# Substitutions in a minibinder against a BON domain-containing protein from Leeia

Target sequence: MPAPRYLPLLTVLMACTVAAESATDALRLNRFDDPFVQLTQGLDGCPPAEGPLLTLKEANAEAHQRAERGNSCWAAGRCRYSSSFAYDKEIMERVQKAVAADGRFGKTTVWALGQRRWIWLKGCVNSEAEAAALVQLIGSIDDVQAVLNQLTTDPHASPPYRTAD

Starting binder sequence: PDIYVKSSEPTLLIDLLEAIIAQGLDDDGDGDEEEEVEYNITYEDENGNEQKMTMTFKRRKRRR

Predicted complex (target, then binder):
Amino acid sequence: MPAPRYLPLLTVLMACTVAAESATDALRLNRFDDPFVQLTQGLDGCPPAEGPLLTLKEANAEAHQRAERGNSCWAAGRCRYSSSFAYDKEIMERVQKAVAADGRFGKTTVWALGQRRWIWLKGCVNSEAEAAALVQLIGSIDDVQAVLNQLTTDPHASPPYRTAD
Amino acid sequence: PDIYVKSSEPTLLIDLLEAIIAQGLDDDGDGDEEEEVEYNITYEDENGNEQKMTMTFKRRKRRR
Repeated sequence: MPAPRYLPLLTVLMACTVAAESATDALRLNRFDDPFVQLTQGLDGCPPAEGPLLTLKEANAEAHQRAERGNSCWAAGRCRYSSSFAYDKEIMERVQKAVAADGRFGKTTVWALGQRRWIWLKGCVNSEAEAAALVQLIGSIDDVQAVLNQLTTDPHASPPYRTAD
Repeated sequence: PDIYVKSSEPTLLIDLLEAIIAQGLDDDGDGDEEEEVEYNITYEDENGNEQKMTMTFKRRKRRR
């Protein structure tokens, strides 16, 4: 009398598929395609800034808040886009051109992040006066609503921004 | 003005800053003039460390 033998190999494969989906969700990616660029790289030893990398869970939490933000200028007919985030790519192009054309910042190492007409400045400068000059230049660019200064004058101290390392 | 934020979530920080700023003046005010306001912000990063930054914010003045 032969005894039936079988291996539930298909059940193991289904478990592997679920695990792969969970691993993909944990990847930290620029899930909203927010512009993040390096403006200058003339100061050595500056801790590199991390871009706007999110897990799927973090992105889902943020997506709700992005969708519910009011846009009073659109309702009043005063702006070109219904979302402040729609400006960010054209703003960042102007920022890159303005910094390059100005020429004062070649001995700095600076990254910029664009989110909702706000520009976050991260990286290293040589003095507080140099940081203030850069903030003023970027704040003067059309459609920029705010500049958030996370620049440091000491590349050896713990940076005020999240680093890629 | 000084602002202290206990959360490290980037969207929550943005929402808190907008709410704090809006308490005084609307960023879409109906006046002809713009003003610049500088905020000193102390916040907690994702590692629990205290961090500081400044924010320069432009807004349209309200008519009275």

All structures and effects on binding described here were predicted by computation, and none was measured in the laboratory.

## 1. M55Q and T56L

On binder strand 3, M55 packed against target W118, A146 and L148, and T56 paired its backbone with target V147. Introduced into the starting design, the initial baseline, M55Q and T56L produced a large predicted loss in binding. The variant could not be placed reliably, perhaps because polar glutamine suited the hydrophobic patch poorly.

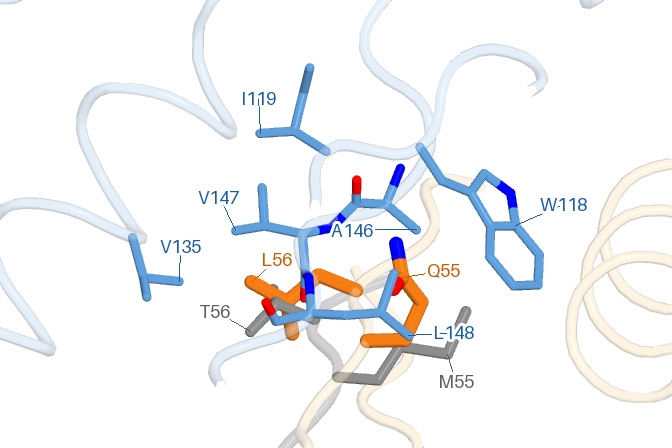
M55Q and T56L, laid onto the baseline pose near target W118, V147 and L148, with old side chains gray, new ones orange and target residues blue. Each close-up shows one of several predicted models, with close polar atoms joined by dashes; the text counts only contacts that most of the models share.

## 2. D26H and T54N

Binder loop residue D26 had no stable contact, while T54 on strand 3 shared a backbone hydrogen bond with target N149. With D26H and T54N, predicted affinity went down. H26 grazed target Q145 and N54 kept the bond, so the contacts left the decline unexplained.

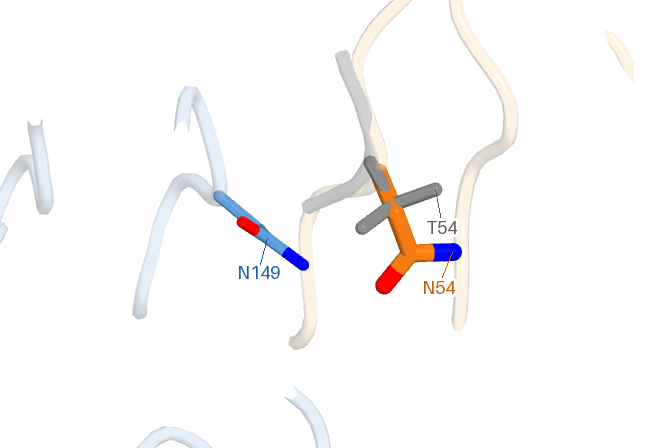
T54N beside target N149.

## 3. F57V and K58E

On binder strand 3, F57 lay against target Q145 and A146, while K58 hydrogen-bonded to the target backbone at G139, V144 and Q145. The modelled interface for F57V and K58E was far worse than the baseline's. No dependable pose emerged. Valine offers less packing surface, and glutamate cannot replace lysine as a donor to backbone carbonyls; either could have mattered.

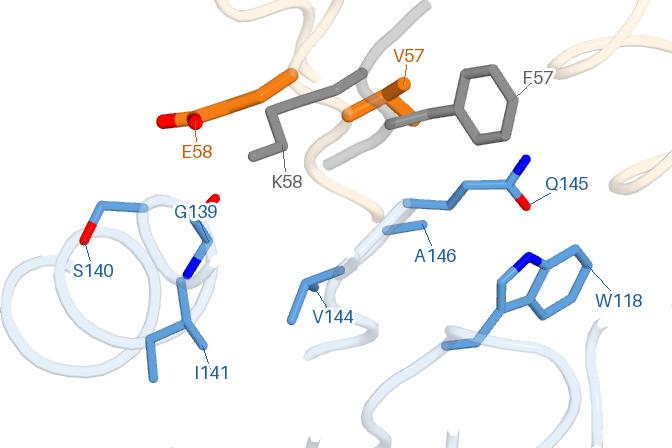
F57V and K58E near target G139, V144, Q145 and A146.

## 4. D15T and D26I

D15, on binder helix 1, formed a salt bridge with target R69, and D26 lacked a regular partner. Together, D15T and D26I left predicted binding about unchanged, and the baseline stood. T15 hydrogen-bonded to R69 and I26 made no lasting contact, suggesting that the charge at position 15 was dispensable.

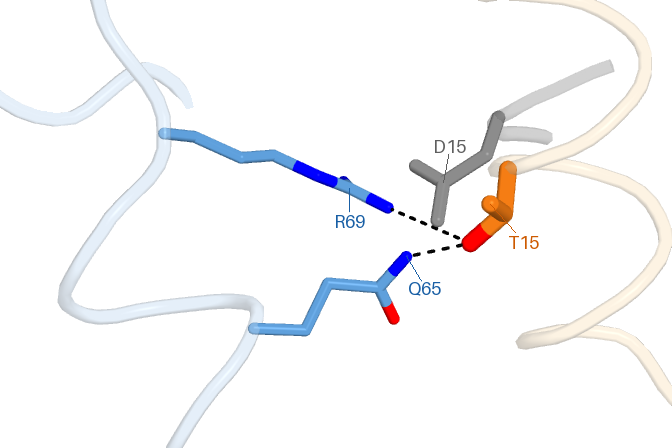
D15T near target Q65 and R69.

## 5. D15N and E18L

On binder helix 1, D15 paired with target R69, while E18 packed against target R116 and W118 and formed a salt bridge with R116. Predicted affinity stayed roughly level with D15N and E18L, and neither was kept. N15 hydrogen-bonded to target Q65, and L18 preserved the packing. Both salt bridges thus appeared expendable.

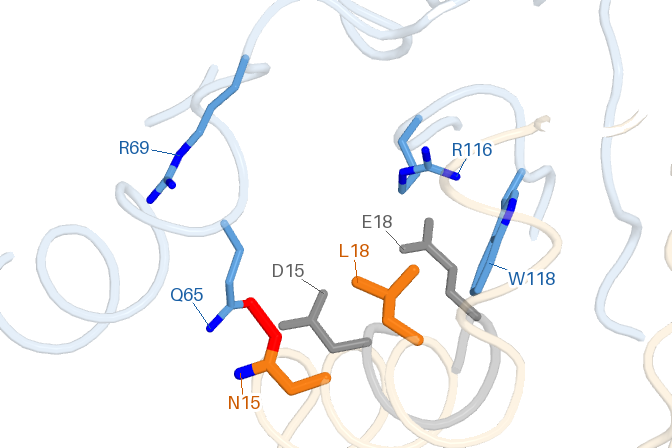
D15N and E18L near target Q65, R69, R116 and W118.

## 6. D15E and T56V

Binder D15 held its salt bridge to target R69, and T56 its backbone bond to target V147. The computed interface for D15E and T56V about equalled that of the baseline, which was retained. E15 only brushed target Q65, while V56 kept the bond and added packing against target V135. Valine, branched like threonine, probably fitted the strand equally well.

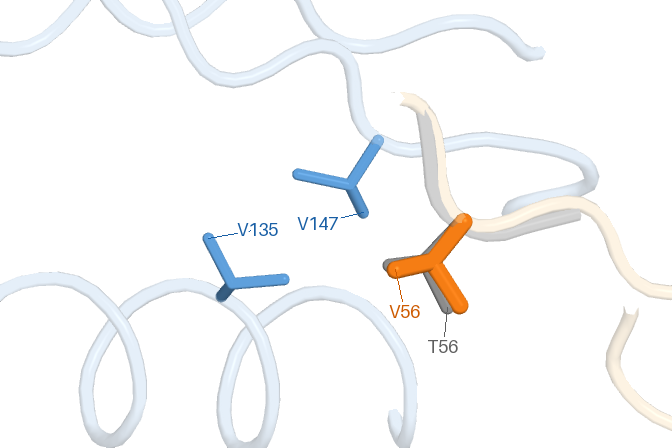
T56V beside target V135 and V147.

## 7. E46K and M55K

Binder loop residue E46 formed a salt bridge with target R162, and M55 rested on target W118, A146 and L148. Introducing E46K and M55K produced a large loss in predicted binding. The binder's placement became uncertain. Plausibly, one lysine repelled R162, the other put charge into a hydrophobic patch, or both.

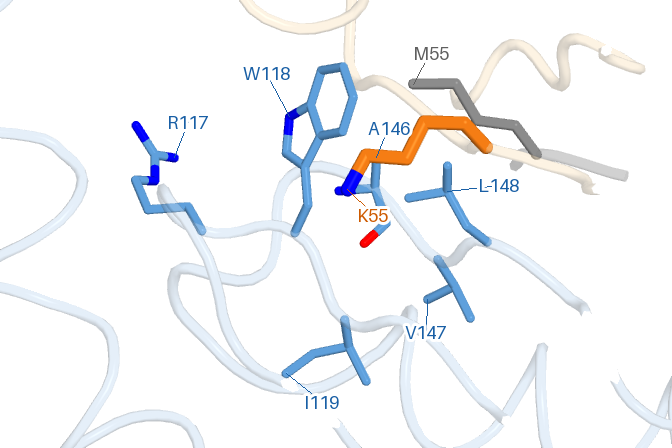
M55K, laid onto the baseline pose near target W118, A146 and L148.

## 8. D26N and F57M

Binder D26 had no consistent contact, and F57 packed against target Q145 and A146. With D26N and F57M, expected affinity was essentially flat, and the baseline remained. N26 hydrogen-bonded through its backbone to target S72, and M57 lay on target W118 and A146, while binder K58 lost its bond to target V144. Methionine apparently supplied enough bulk to replace the ring.

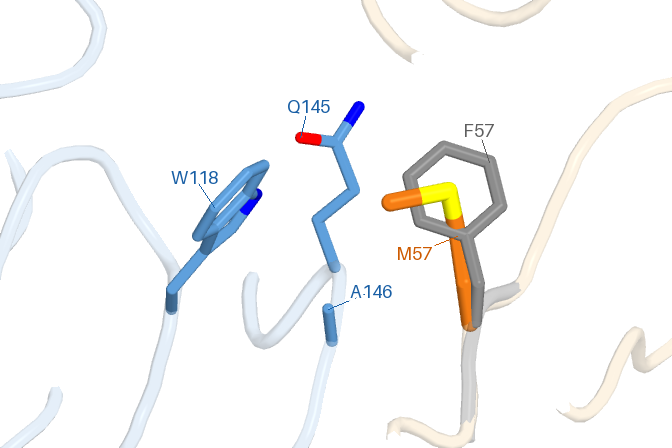
F57M near target W118, Q145 and A146.

## 9. E18T and K58L

Binder E18 contacted target R116 and W118, and K58 bonded to the target backbone at G139, V144 and Q145. The predicted interface for E18T and K58L was much poorer than the baseline's. No trustworthy pose was obtained. Since position 18 had tolerated leucine, loss of the lysine's side-chain hydrogen bonds was the likelier cause, although threonine's smaller size may have contributed.

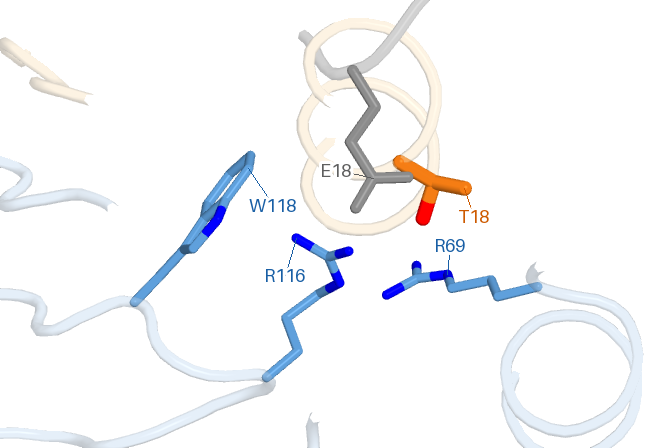
E18T, laid onto the baseline pose near target R69, R116 and W118.

## 10. I14R and F57Y

I14, on binder helix 1, packed against target R116, W118 and W120, and F57 against target Q145 and A146. I14R and F57Y produced a predicted gain in binding and were carried forward as the new baseline.

R14 still packed on both tryptophans, formed a salt bridge with target E62 and hydrogen-bonded to target Q115, though it lay near the positive target R66. Y57 added a hydrogen bond to Q145, and binder D15 lost its salt bridge. Both new side chains combined packing with polar bonding, which may explain the gain, but their shares could not be separated.

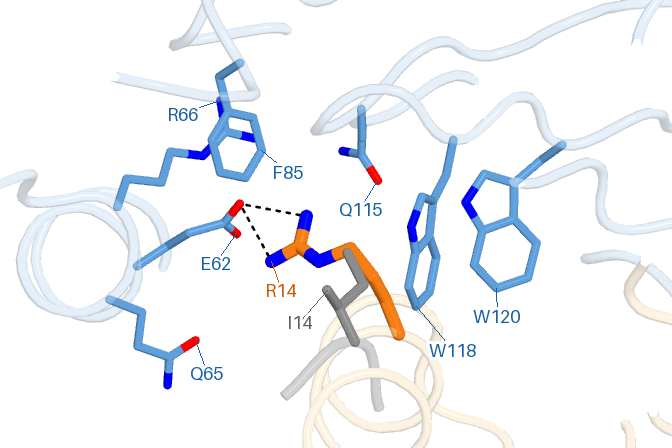
I14R near target E62, R66, Q115, W118 and W120.

## 11. L13R and E36L

L13, on binder helix 1, rested against target W120, and E36, on strand 2, scarcely reached target Q136. With L13R and E36L, predicted affinity rose, and the variant became the baseline.

The pose shifted. R13 packed against target L113 and W120 and hydrogen-bonded to Q115, despite the like charge of target K122 nearby. Binder E9 gained a salt bridge with K122, binder P10 met target L54, and binder R14 lost its bridge to E62. L36 made no stable contact, so R13 and the repositioning seemed the likelier sources of the gain.

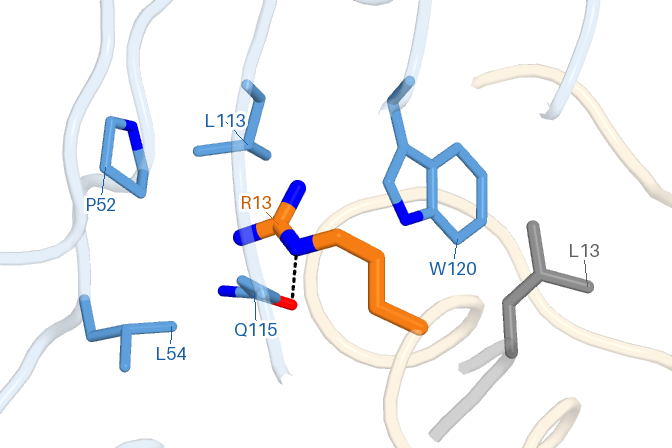
L13R near target L113, Q115 and W120, with the old binder laid onto the new pose.

## 12. I21M and Y43F

I21, on binder helix 1, had no regular contact, while Y43, on strand 2, hydrogen-bonded to target Q150 and the backbone of P160. The modelled interface for I21M and Y43F was worse than the baseline's. M21 found no partner, and F43 only skimmed Q150 and P160, pointing to the missing hydroxyl as the probable cause.

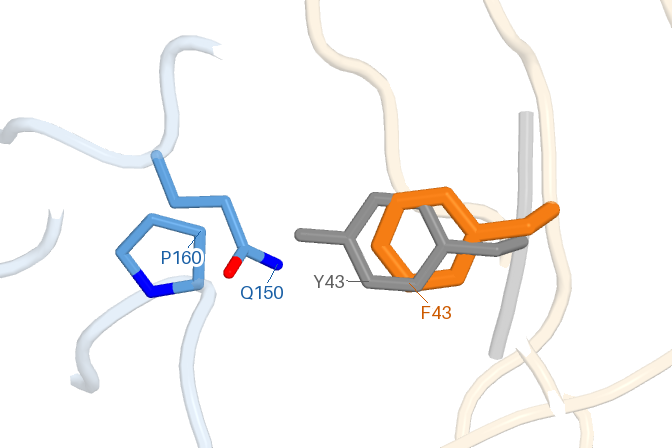
Y43F beside target Q150 and P160.

## 13. R14E and M53L

Binder R14 now lay against target A61 and Q65, and M53, on strand 3, against target W120, L148 and Q150. Introduced into the baseline, R14E and M53L produced a loss in computed binding. E14 sat near the negative target E62, and L53 kept only L148. Repulsion, the shorter reach of leucine, or both may have been responsible.

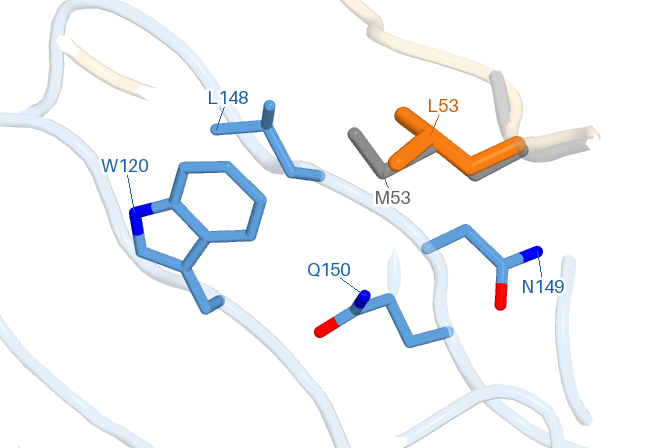
M53L near target W120, L148 and Q150.

## 14. E9Y and P10N

Binder loop residue E9 formed a salt bridge with target K122 and hydrogen bonds with R162, while P10, on helix 1, packed against target L54 and E58. Predicted affinity fell with E9Y and P10N. Y9 lay along target P160, Y161 and R162, and N10 hydrogen-bonded to E58 and R162. These contacts apparently did not make up for the lost salt bridge and proline packing.

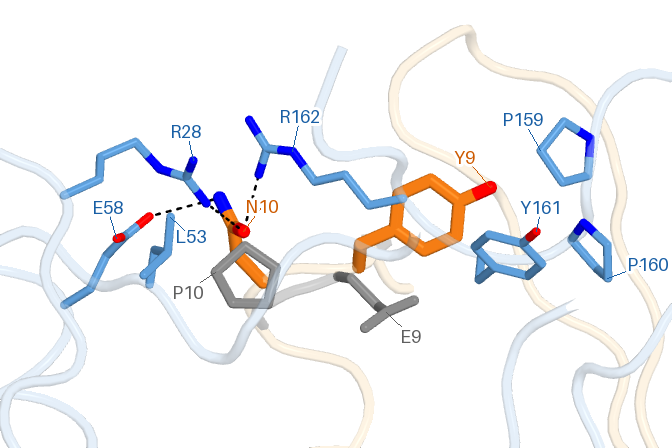
E9Y and P10N near target E58, P160, Y161 and R162.

## 15. M55I and T56I

Binder M55 spanned target W118, A146 and L148, and T56 paired with target V147. The computed interface for M55I and T56I was far worse than the baseline's. I56 made the same contacts as the tolerated V56, whereas I55 reached only L148. Together with trials 1 and 7, this suggested that position 55 needed methionine's length and flexibility as well as its hydrophobicity.

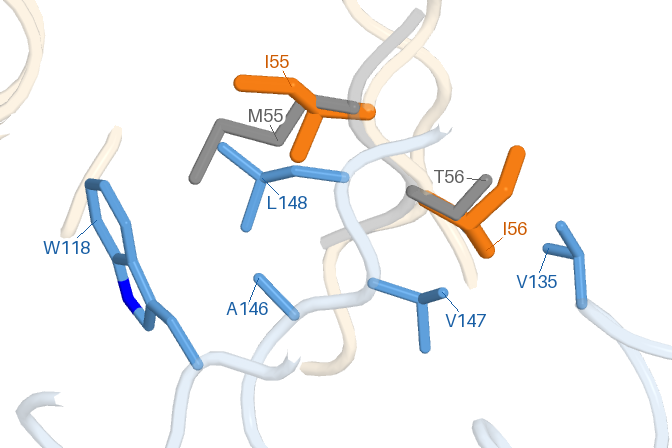
M55I and T56I near target W118, V135, A146, V147 and L148.

## 16. R13L and Y57F

Binder R13 contacted target L113, Q115 and W120, while Y57 packed against target W118, Q145 and A146 and hydrogen-bonded to Q145. R13L and Y57F, both reversions to starting residues, produced a large predicted loss in binding. The pose moved, L13 had no stable partner, and F57 retained only A146. Binder E9 also lost its bridge to target K122. The arginine, the tyrosine hydroxyl or both probably supported the baseline pose.

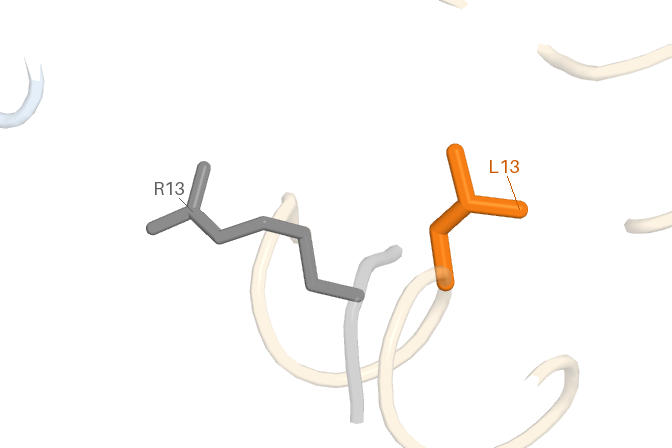
R13L, with the old binder laid onto the new pose and no target residue close enough to be drawn.

## 17. R13M and L17M

On binder helix 1, R13 packed against target L113 and W120 and hydrogen-bonded to Q115, while L17 lay on target Q65, R116 and W118. With R13M and L17M, expected affinity declined. M13 touched target E62, F85, Q115, R116 and W120 without that hydrogen bond, and M17 kept leucine's partners and added R69. Broader packing seemingly did not replace arginine's polar contact, though M17 could have shared the cost.

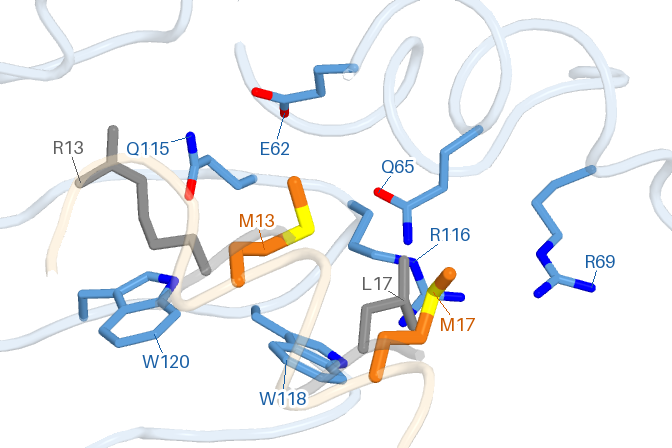
R13M and L17M near target E62, Q65, Q115, R116, W118 and W120.

## 18. E9P and I20V

Binder E9 bonded to target K122 and R162, while I20, on helix 1, made marginal contact with target W118. The predicted interface for E9P and I20V was much worse than the baseline's. V20 remained marginal, P9 only grazed R162, and binder R13 left target L113. Proline lacks both a charge and a backbone NH, so the lost bonds at position 9 probably dominated.

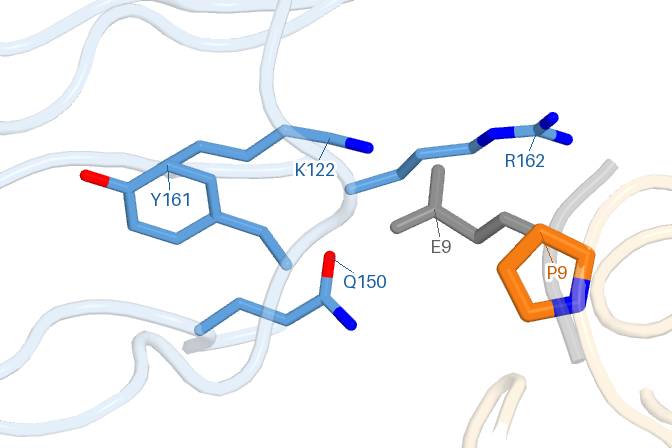
E9P near target K122, Y161 and R162.

## Final design and target preferences

The best design came from trial 11 and carried L13R, I14R, E36L and F57Y. It was predicted to bind far better than the starting design, with a confidently modelled interface.

Final binder sequence: PDIYVKSSEPTLRRDLLEAIIAQGLDDDGDGDEEELVEYNITYEDENGNEQKMTMTYKRRKRRR

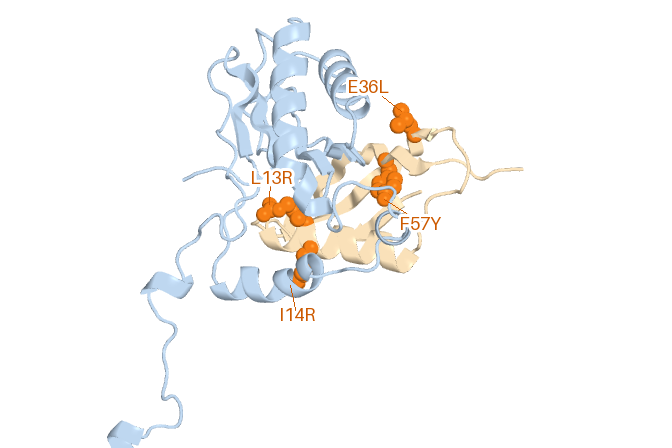
The final complex, with the target pale blue, the binder pale orange and side chains that differ from the start as orange spheres.

The predictions favored a binder strand paired with target Q145, V147 and N149, presenting long, flexible hydrophobic side chains to target W118, W120 and L148. Methionine was preferred at binder position 55 and possibly 53. Position 57 appeared to suit a large residue, with tyrosine adding a hydrogen bond, and position 58 a lysine donating to the target backbone.

Around binder helix 1, the predictions favored arginines at 13 and 14, glutamate at 9 facing target K122, and nonpolar packing from P10, L12, L16 and L17 against target L54 and the two tryptophans. Binder Y43 seemed to need its hydroxyl, whereas positions 15, 18, 26 and 56 tolerated some changes.

Since substitutions came in pairs, individual preferences remain inferences. The predictions argued against polar, charged or branched residues at binder position 55, replacing E9, R13 or K58, and placing like charges opposite target E62 or R162.